Biochemist: The target is UPF0178 protein MJA45_10760 from Paenibacillaceae, possibly just one domain of it: MTNKVIVDADACPVKPEIVRTASAFGIEVWMVASFDHRLAPAEGVKVIQVDRSDQSVDLYIANRIGKGDILVTQDFGLATIGLAKQAVVLSNRGQVYTDRTINFLLENRHEQAKKRRGGKHTKGPRPFTDEDRQRFQQTLTKVLKVLQENLQV

The starting design is a 92-residue minibinder: SEERFVKLLEKLAEKADEFDARELMVLIALAQIFAEEAEDDKELAARLSKQKEKLTKLLKKKYPKYSDKDIEEVYKEYKKIFELMFEEEEDQ

Co-folded model of the target and the binder:
């Protein structure tokens, strides 16, 4: 059964990394975005453009994500819905959000996640770096290896 | 944002009969987490509490073997995930 990488694409800075890495594994990518965010077509990439409502992108993804899929998102609500549907969830910065089985296999704390009791939850994200891109690509590669169990071991 | 999540939760709750026990407990936990984060917005918190009550009743009706302690364990797990996501987003 074919798994897919489904992307909350409106604010995703790692789209090129997703496409390149998924292509190397022959995994289809679904880029889900509102109509305000144009996405270039590419081989192995299914572009889904939905109504501008935040609800429309999230609802589309929630209705199509399933076991064995990978969800890339920064939205906590959507991320946890993906986990409830037994998908693997990656942040744009390469953090795997816990399903204990997946987290055990990946151990991807390469950059020390800074534990800090910060301010309000509306605080803006820190700048996105090249190290974040590399961490994301390395993490996605590890997840795809685990999920894509080659038939010949 | 909390408002984005409440709208998603309300739509998913329309299909809640299709969810298994863990999926329901995750939705209950999320409703509680976002209600805690919406302390300054009483209308939003009330919407979240309404969905939490609805989903909790459904869980206990469909899966009566699950207790409040099971719900609490899922809440603790997802609260930790919530904290990790906010640590990742913080400009420190």
């Amino acid at each position: 059964m074919t798994n897919k990488v489904i992307v909350d694409a409106d604010a995703c800075p790692v789209k090129p990394e997703i496409v390149r890495t998924a292509s190397a594994f022959g995994i289809e990518v679904w880029m889900v975005a509102s109509f305000d965010h144009r996405l270039a077509p590419a081989e192995g990439v299914k572009v889904i453009q939905v109504d501008r409502s935040d609800q429309s992108v999230d609802l589309y993804i929630a209705n199509r994500i399933g076991k064995g899929d990978i969800l890339v998102t920064q939205d906590f609500g959507l991320a946890t819905i993906g986990l409830a549907k037994q998908a693997v969830v990656l942040s744009n910065r390469g953090q795997v959000y816990t399903d204990r089985t997946i987290n055990f296999l990946l151990e991807n704390r390469h950059e020390q996640a800074k534990k800090r009791r910060g301010g309000k939850h509306t605080k803006g994200p820190r700048p996105f770096t090249d190290e974040d891109r590399q961490r994301f690509q390395q993490t996605l590669t590890k997840v795809l290896k685990v999920l894509q169990e080659n038939l010949q071991v | 944002s909390e408002e984005r999540f409440v709208k998603l939760l309300e739509k998913l709750a329309e299909k809640a009969d299709e969810f298994d026990a863990r999926e329901l407990m995750v939705l209950i936990a999320l409703a509680q987490i976002f209600a805690e984060e919406a302390e300054d917005d009483k209308e939003l918190a009330a919407r979240l509490s309404k969905q939490k009550e609805k989903l909790t009743k459904l869980l206990k009706k469909k899966y009566p073997k699950y207790s409040d302690k099971d719900i609490e364990e899922v809440y603790k797990e997802y609260k930790k995930i919530f904290e990790l996501m906010f640590e990742e987003e913080e400009d420190q």

What is the site like?

Structural biologist: It is largely helical. The target offers hydrophobic side chains such as Leu59, Phe76, Ile81 and Leu106, alongside polar and charged ones such as Asp58, Gln74, Asp75, Thr80 and Arg93. Every structure and outcome here is computed, and none is backed by experiment. The starting design, our first reference, has no reliable pose, so its residues have no known target partners.

Biochemist: E87Y/E90K replaces binder glutamates in helix 4 and the following loop. Which way would it move binding?

Structural biologist: Downward, by prediction. It adds an aromatic ring and reverses a charge, but no trustworthy pose emerges to explain the drop.

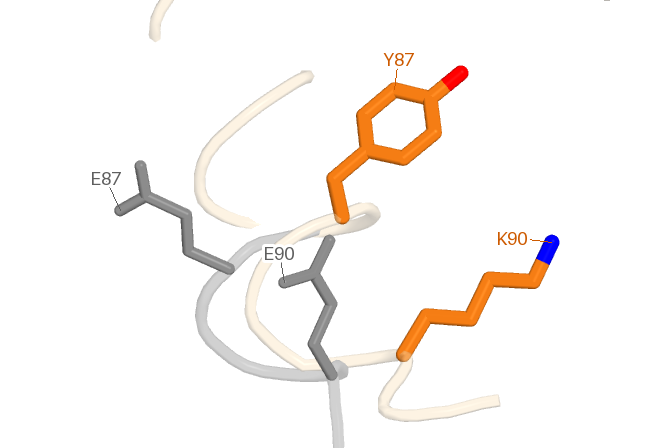
E87Y/E90K, with the old binder laid onto the new pose and no target residue near enough to draw; close-ups show old side chains gray, new ones orange and target residues blue. Only one of the repeated predictions is pictured each time, with dashes for its possible hydrogen bonds; the text goes by what most predictions agree on, which may be fewer bonds.

Biochemist: R4L/Y78E changes an arginine in binder helix 1 and a tyrosine in helix 4. Tighter or looser?

Structural biologist: Looser, in the model. A positive charge and a ring give way to a hydrophobic group and an acid. The pose stays uncertain, and neither replacement can be singled out.

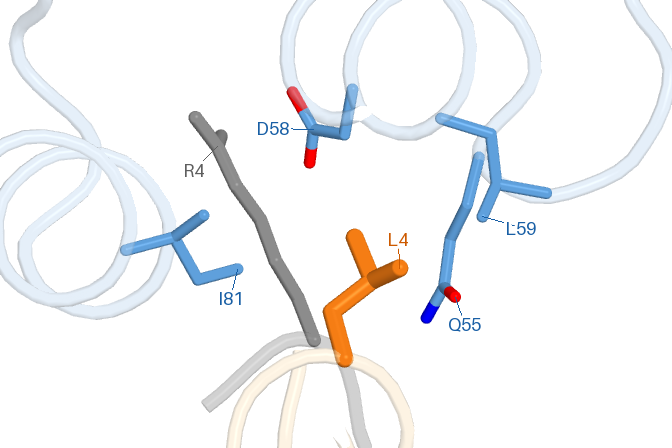
R4L, with the old binder laid onto the new pose, near target Gln55, Asp58, Leu59 and Ile81.

Biochemist: E87Y/E88N removes neighboring acids from binder helix 4. Is binding better, or not?

Structural biologist: Not. It's predicted to be worse, again without a dependable pose. Both mutants containing E87Y fare poorly, but each has another replacement too.

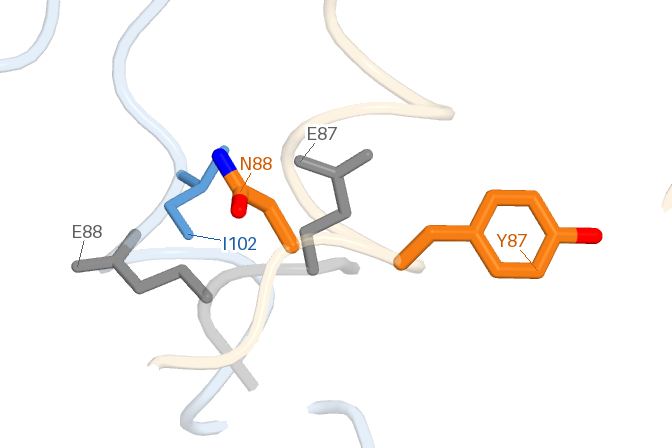
E87Y/E88N, with the old binder laid onto the new pose, near target Ile102.

Biochemist: Tell me if R4Q/E89T, in binder helices 1 and 4, compromises binding.

Structural biologist: Yes, predicted binding suffers. Two charged side chains become neutral and polar, with no firm contacts to show why that matters.

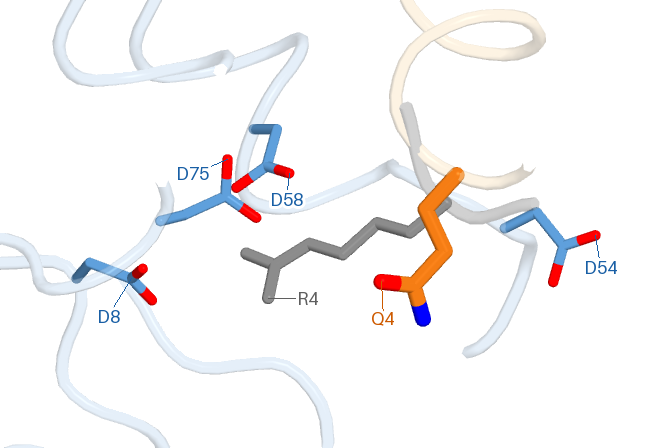
R4Q near target Asp8, Asp54, Asp58 and Asp75.

Biochemist: Should R4H, at that same helix 1 position, be avoided?

Structural biologist: Not necessarily; it's computed to be about neutral. Histidine is shorter and mostly uncharged, yet the design fares much the same and stays unplaced. The reference keeps its arginine.

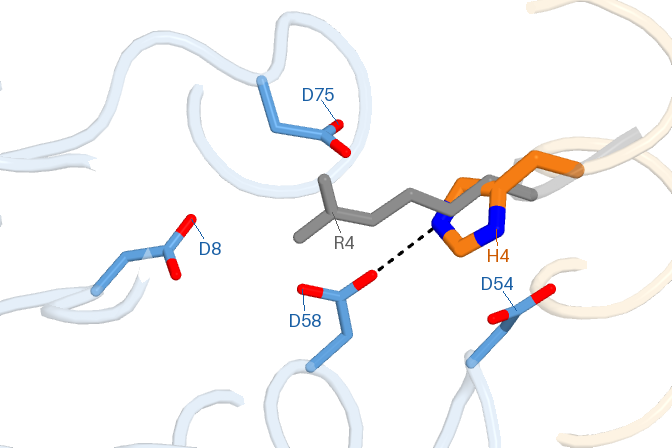
R4H near target Asp8, Asp54, Asp58 and Asp75.

Biochemist: In what direction, if any, would R4Q alone move binding?

Structural biologist: Downward, the prediction says, so glutamine is unfavorable even without E89T. Lost charge is an incomplete explanation, since histidine is tolerated.

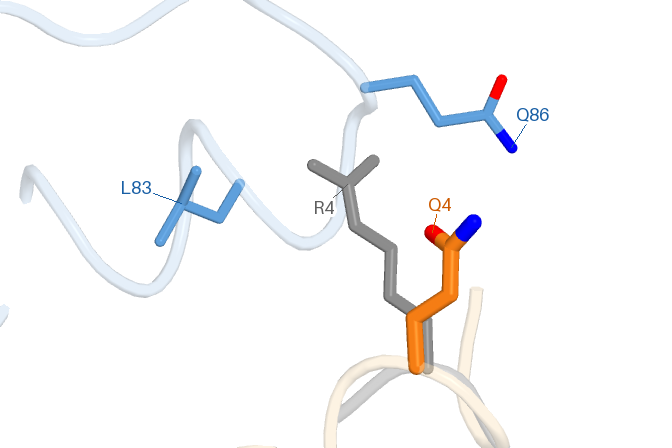
R4Q, with the old binder laid onto the new pose, near target Leu83 and Gln86.

Biochemist: Tighter or looser after R4Y?

Structural biologist: Predicted looser. Having a ring evidently isn't enough to match histidine, and the uncertain poses can't tell us what separates them.

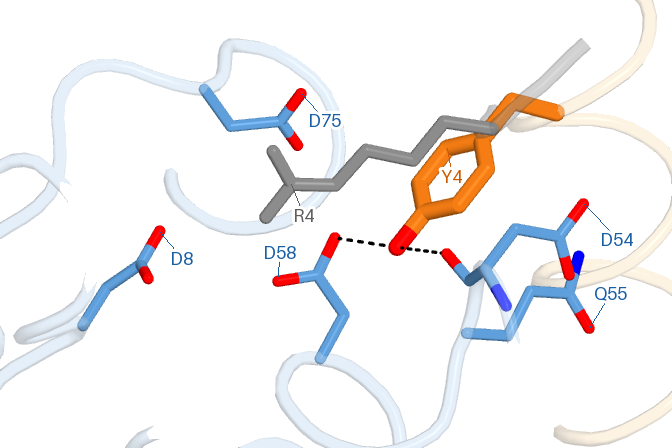
R4Y near target Asp8, Asp54, Gln55, Asp58 and Asp75.

Biochemist: F5I/E37D trades a ring for a branched chain in binder helix 1 and shortens an acid in helix 2. Better, or not?

Structural biologist: Worse, as modelled. Aspartate generally suits helices less well than glutamate, which might contribute, but there is no credible interface to inspect.

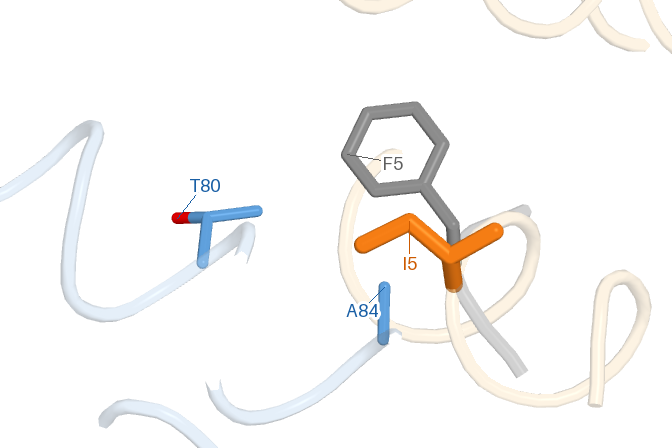
F5I, with the old binder laid onto the new pose, near target Thr80 and Ala84.

Biochemist: Tell me if E90K/D91N, in the binder's terminal loop, compromises binding.

Structural biologist: It does, by prediction. The tail loses two acids and gains a base, while the pose remains unresolved and the cause unclear.

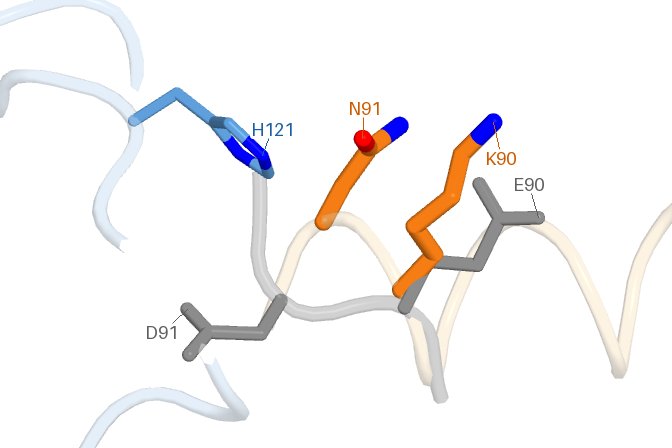
E90K/D91N, with the old binder laid onto the new pose, near target His121.

Biochemist: Should K7L/I81M, in binder helices 1 and 4, be avoided?

Structural biologist: Yes, computed binding drops. A lysine turns hydrophobic and a branched side chain turns flexible, but the binder finds no definite placement.

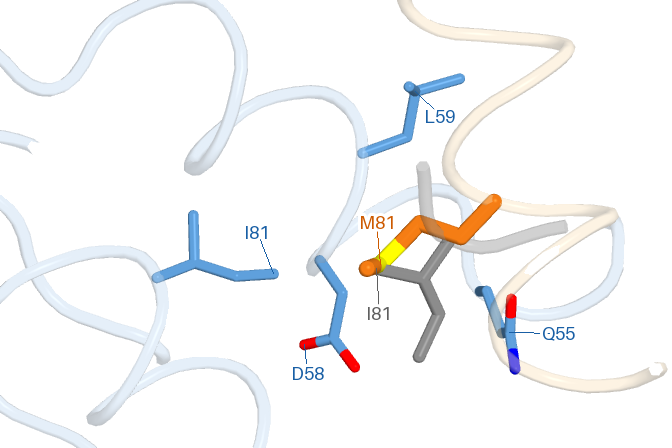
I81M, with the old binder laid onto the new pose, near target Gln55, Asp58, Leu59 and Ile81.

Biochemist: Where would L8Y, in binder helix 1, move binding?

Structural biologist: The prediction is downward. Tyrosine is bulkier and more polar than leucine and may fit less well, though no reliable pose confirms that.

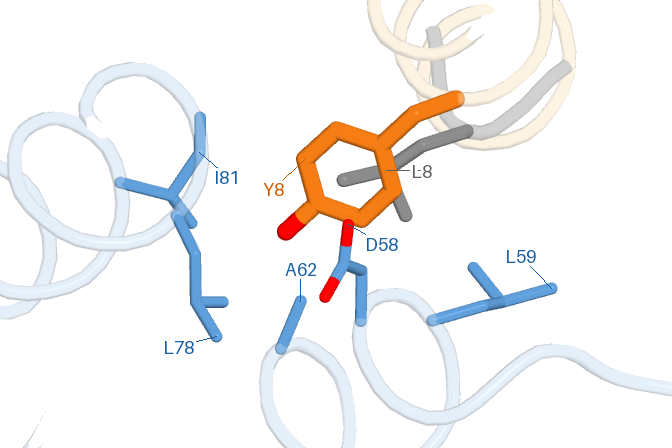
L8Y near target Asp58, Leu59, Ala62, Leu78 and Ile81.

Biochemist: Tighter or looser after M85N, in binder helix 4?

Structural biologist: Looser, in the model. Asparagine offers less hydrophobic surface and is a poorer helix former than methionine. Either could matter; the placement is too doubtful to say.

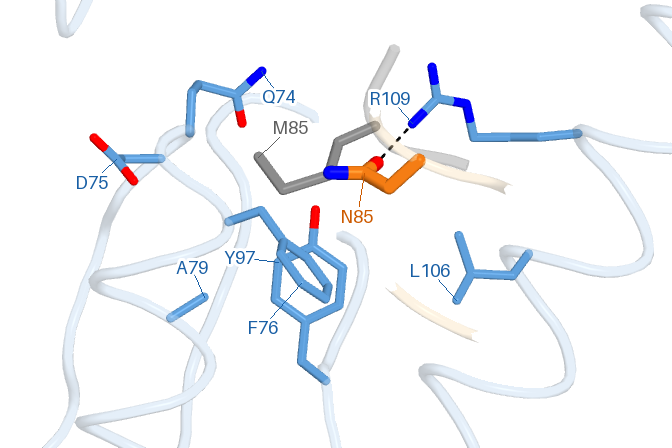
M85N near target Gln74, Phe76, Ala79, Tyr97 and Leu106.

Biochemist: I81K/E90F puts a charge into binder helix 4 and a ring into the tail. Is binding better?

Structural biologist: No, it's predicted worse, with no convincing pose. Both mutants that replace the binder's Ile81 lose ground, though neither changes it alone.

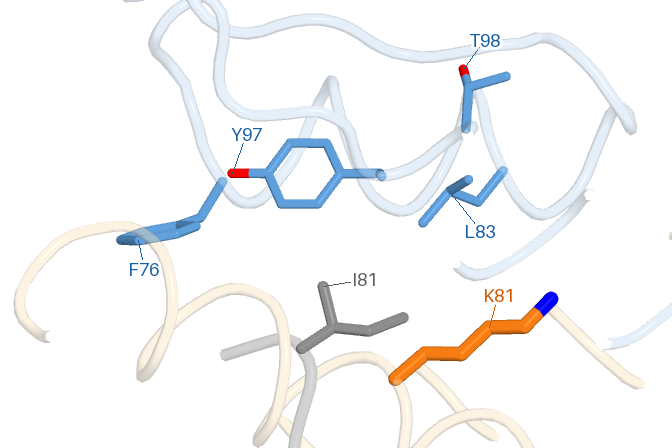
I81K near target Phe76, Leu83, Tyr97 and Thr98.

Biochemist: V74R/F86R swaps two hydrophobic residues in binder helix 4 for arginines. Tell me if that compromises binding.

Structural biologist: It doesn't; it greatly strengthens predicted binding, and this mutant becomes the reference. The binder now has a defined pose, yet neither arginine holds a steady target contact, so their contacts don't explain the gain. Perhaps removing hydrophobic surface discourages competing arrangements, or the charges suit this acid-rich helix. The credit belongs to the pair.

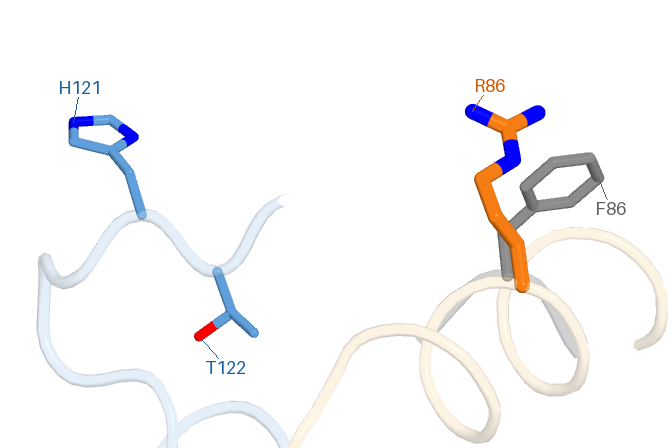
F86R near target His121 and Thr122.

Biochemist: The binder's Leu84, in helix 4, rests against target Leu106 and Arg109. Should L84Y be avoided?

Structural biologist: Yes, predicted binding falls. The tyrosine hydrogen-bonds to target Gln95, makes a backbone hydrogen bond with Arg109, and packs against both as well as Tyr97, Ile102, Leu105 and Leu106. Binder Lys80 also gains a hydrogen bond to target Asn103.

But binder Glu88 loses its packing with target Arg93 and its backbone hydrogen bond with Arg126, and binder Glu89 loses its packing with target Gln74. The larger ring probably gains locally at the expense of the helix's end.

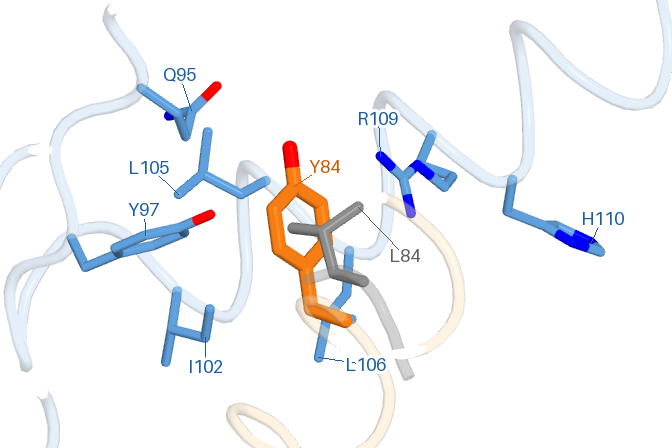
L84Y near target Gln95, Tyr97, Ile102, Leu105, Leu106 and Arg109.

Biochemist: Binder Phe34, in helix 2, lies against target Phe76 and Gly77, while binder Lys80, in helix 4, only grazes target Leu106. Which way would F34Y/K80V move binding?

Structural biologist: Upward, by prediction, and both replacements enter the reference. Tyr34 keeps the ring's packing and adds a hydrogen bond to the backbone of target Gly77. Val80 packs against target Leu106 and Arg109. Elsewhere, binder Glu77 picks up target Ile102, while binder Leu84 lets go of Leu106.

A hydroxyl beside accessible backbone and a nonpolar side chain beside a leucine both make chemical sense, but their contributions can't be separated.

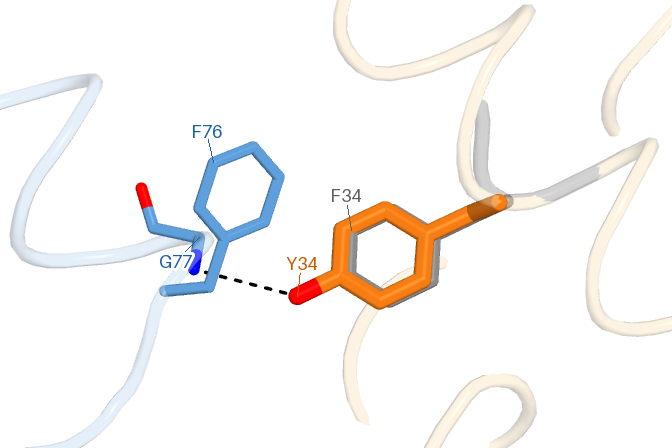
F34Y near target Phe76 and Gly77.

Biochemist: Binder Leu30, in helix 2, contacts target Phe76, Thr80 and Ile81. Tighter or looser after L30T?

Structural biologist: Much tighter, in the model, making this the new reference. Thr30 gives up target Ile81 but still packs against Phe76 and Thr80, and now hydrogen-bonds to Thr80.

Binder Ser1 gains a backbone hydrogen bond with target Asp75, binder Arg4 meets target Asp58, and binder Glu23 meets target Lys85. Packing is lost between binder Leu84 and target Arg109, and between binder Glu88 and target Arg93. I infer that the smaller side chain gives the target's threonine a polar partner and lets helices 1 and 2 seat better.

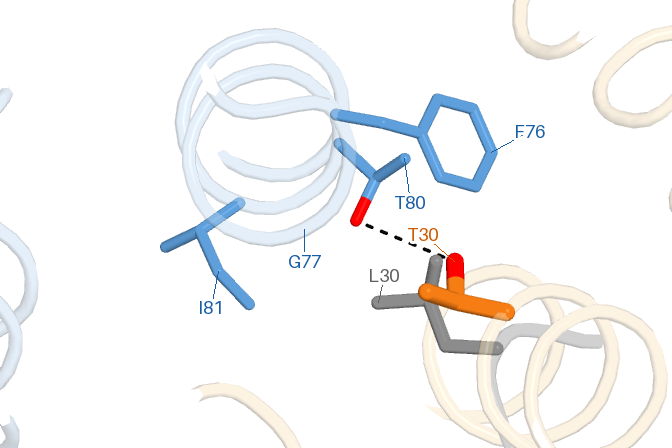
L30T near target Phe76, Gly77, Thr80 and Ile81.

Biochemist: Binder Ile33, in helix 2, packs against target Phe76, and binder Arg74, in helix 4, just brushes target Asp99. Is binding better after I33W/R74Q, or not?

Structural biologist: Not. It's predicted to be far worse. Trp33 still touches Phe76, Gln74 of the binder has no lasting target partner, and the pose shifts. Binder Leu12 and Phe82 gain packing with target Leu59 and Thr80, respectively. However, the binder's Ser1, Arg4 and Thr30 lose the backbone bond with target Asp75, the packing with Asp58 and the packing with Phe76, in that order.

Tryptophan may be too bulky there, although losing the arginine could matter as well. The reference stands.

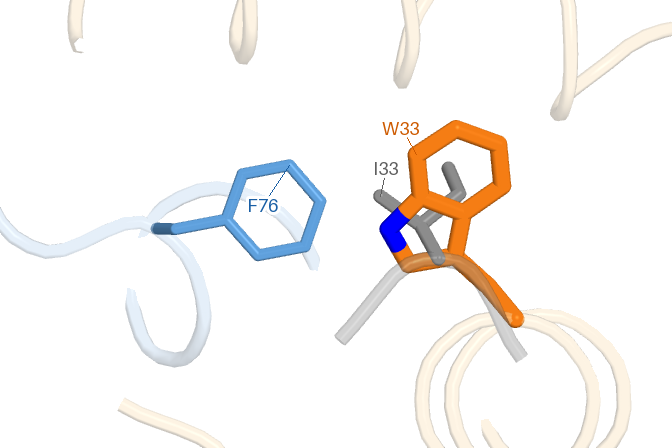
I33W near target Phe76.

Biochemist: Which design is best overall?

Structural biologist: The one carrying L30T/F34Y/V74R/K80V/F86R. Its modelled interface is confident, and it is predicted to bind far better than the start: SEERFVKLLEKLAEKADEFDARELMVLIATAQIYAEEAEDDKELAARLSKQKEKLTKLLKKKYPKYSDKDIEERYKEYKVIFELMREEEEDQ

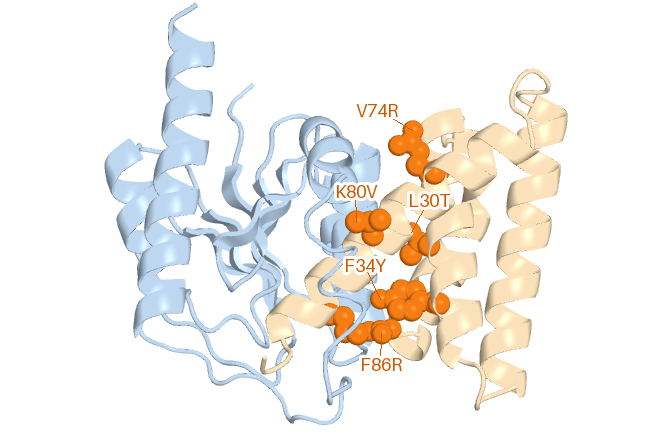
The whole final complex, with the target pale blue, the binder pale orange and side chains that differ from the start as orange spheres.

Biochemist: So what does this target want from a binder?

Structural biologist: The predictions favor a hydrophobic cluster around target Phe76, supplied by binder Ile33, Tyr34, Ile81, Phe82 and Met85, with the small, polar Thr30 alongside. Hydroxyls at binder positions 30 and 34 reach target Thr80 and the Gly77 backbone. Modest nonpolar side chains suit the flanks: binder Val80 against target Leu106, binder Leu84 against target Tyr97 and Leu105, and binder Leu8 against target Leu59 and Ile81.

Complementary charges surround that core. Binder Arg4 forms salt bridges with target Asp8, Asp58 and Asp75, though histidine is tolerated there in the unplaced starting design. Binder Arg22, Glu23, Glu83 and Glu89 pair with target Asp99, Lys85, Lys114 and Arg93, respectively, and binder Glu88 hydrogen-bonds to target Gln74, Ser91 and Tyr97. The models also prefer arginines at binder positions 74 and 86, taken together, to the original hydrophobic pair.

On the binder, they disfavor glutamine or tyrosine at 4, tyrosine at 8 and asparagine at 85, all judged without a reliable pose. They also disfavor tyrosine at 84 and the I33W/R74Q combination, where added bulk accompanies the loss of contacts elsewhere along the interface.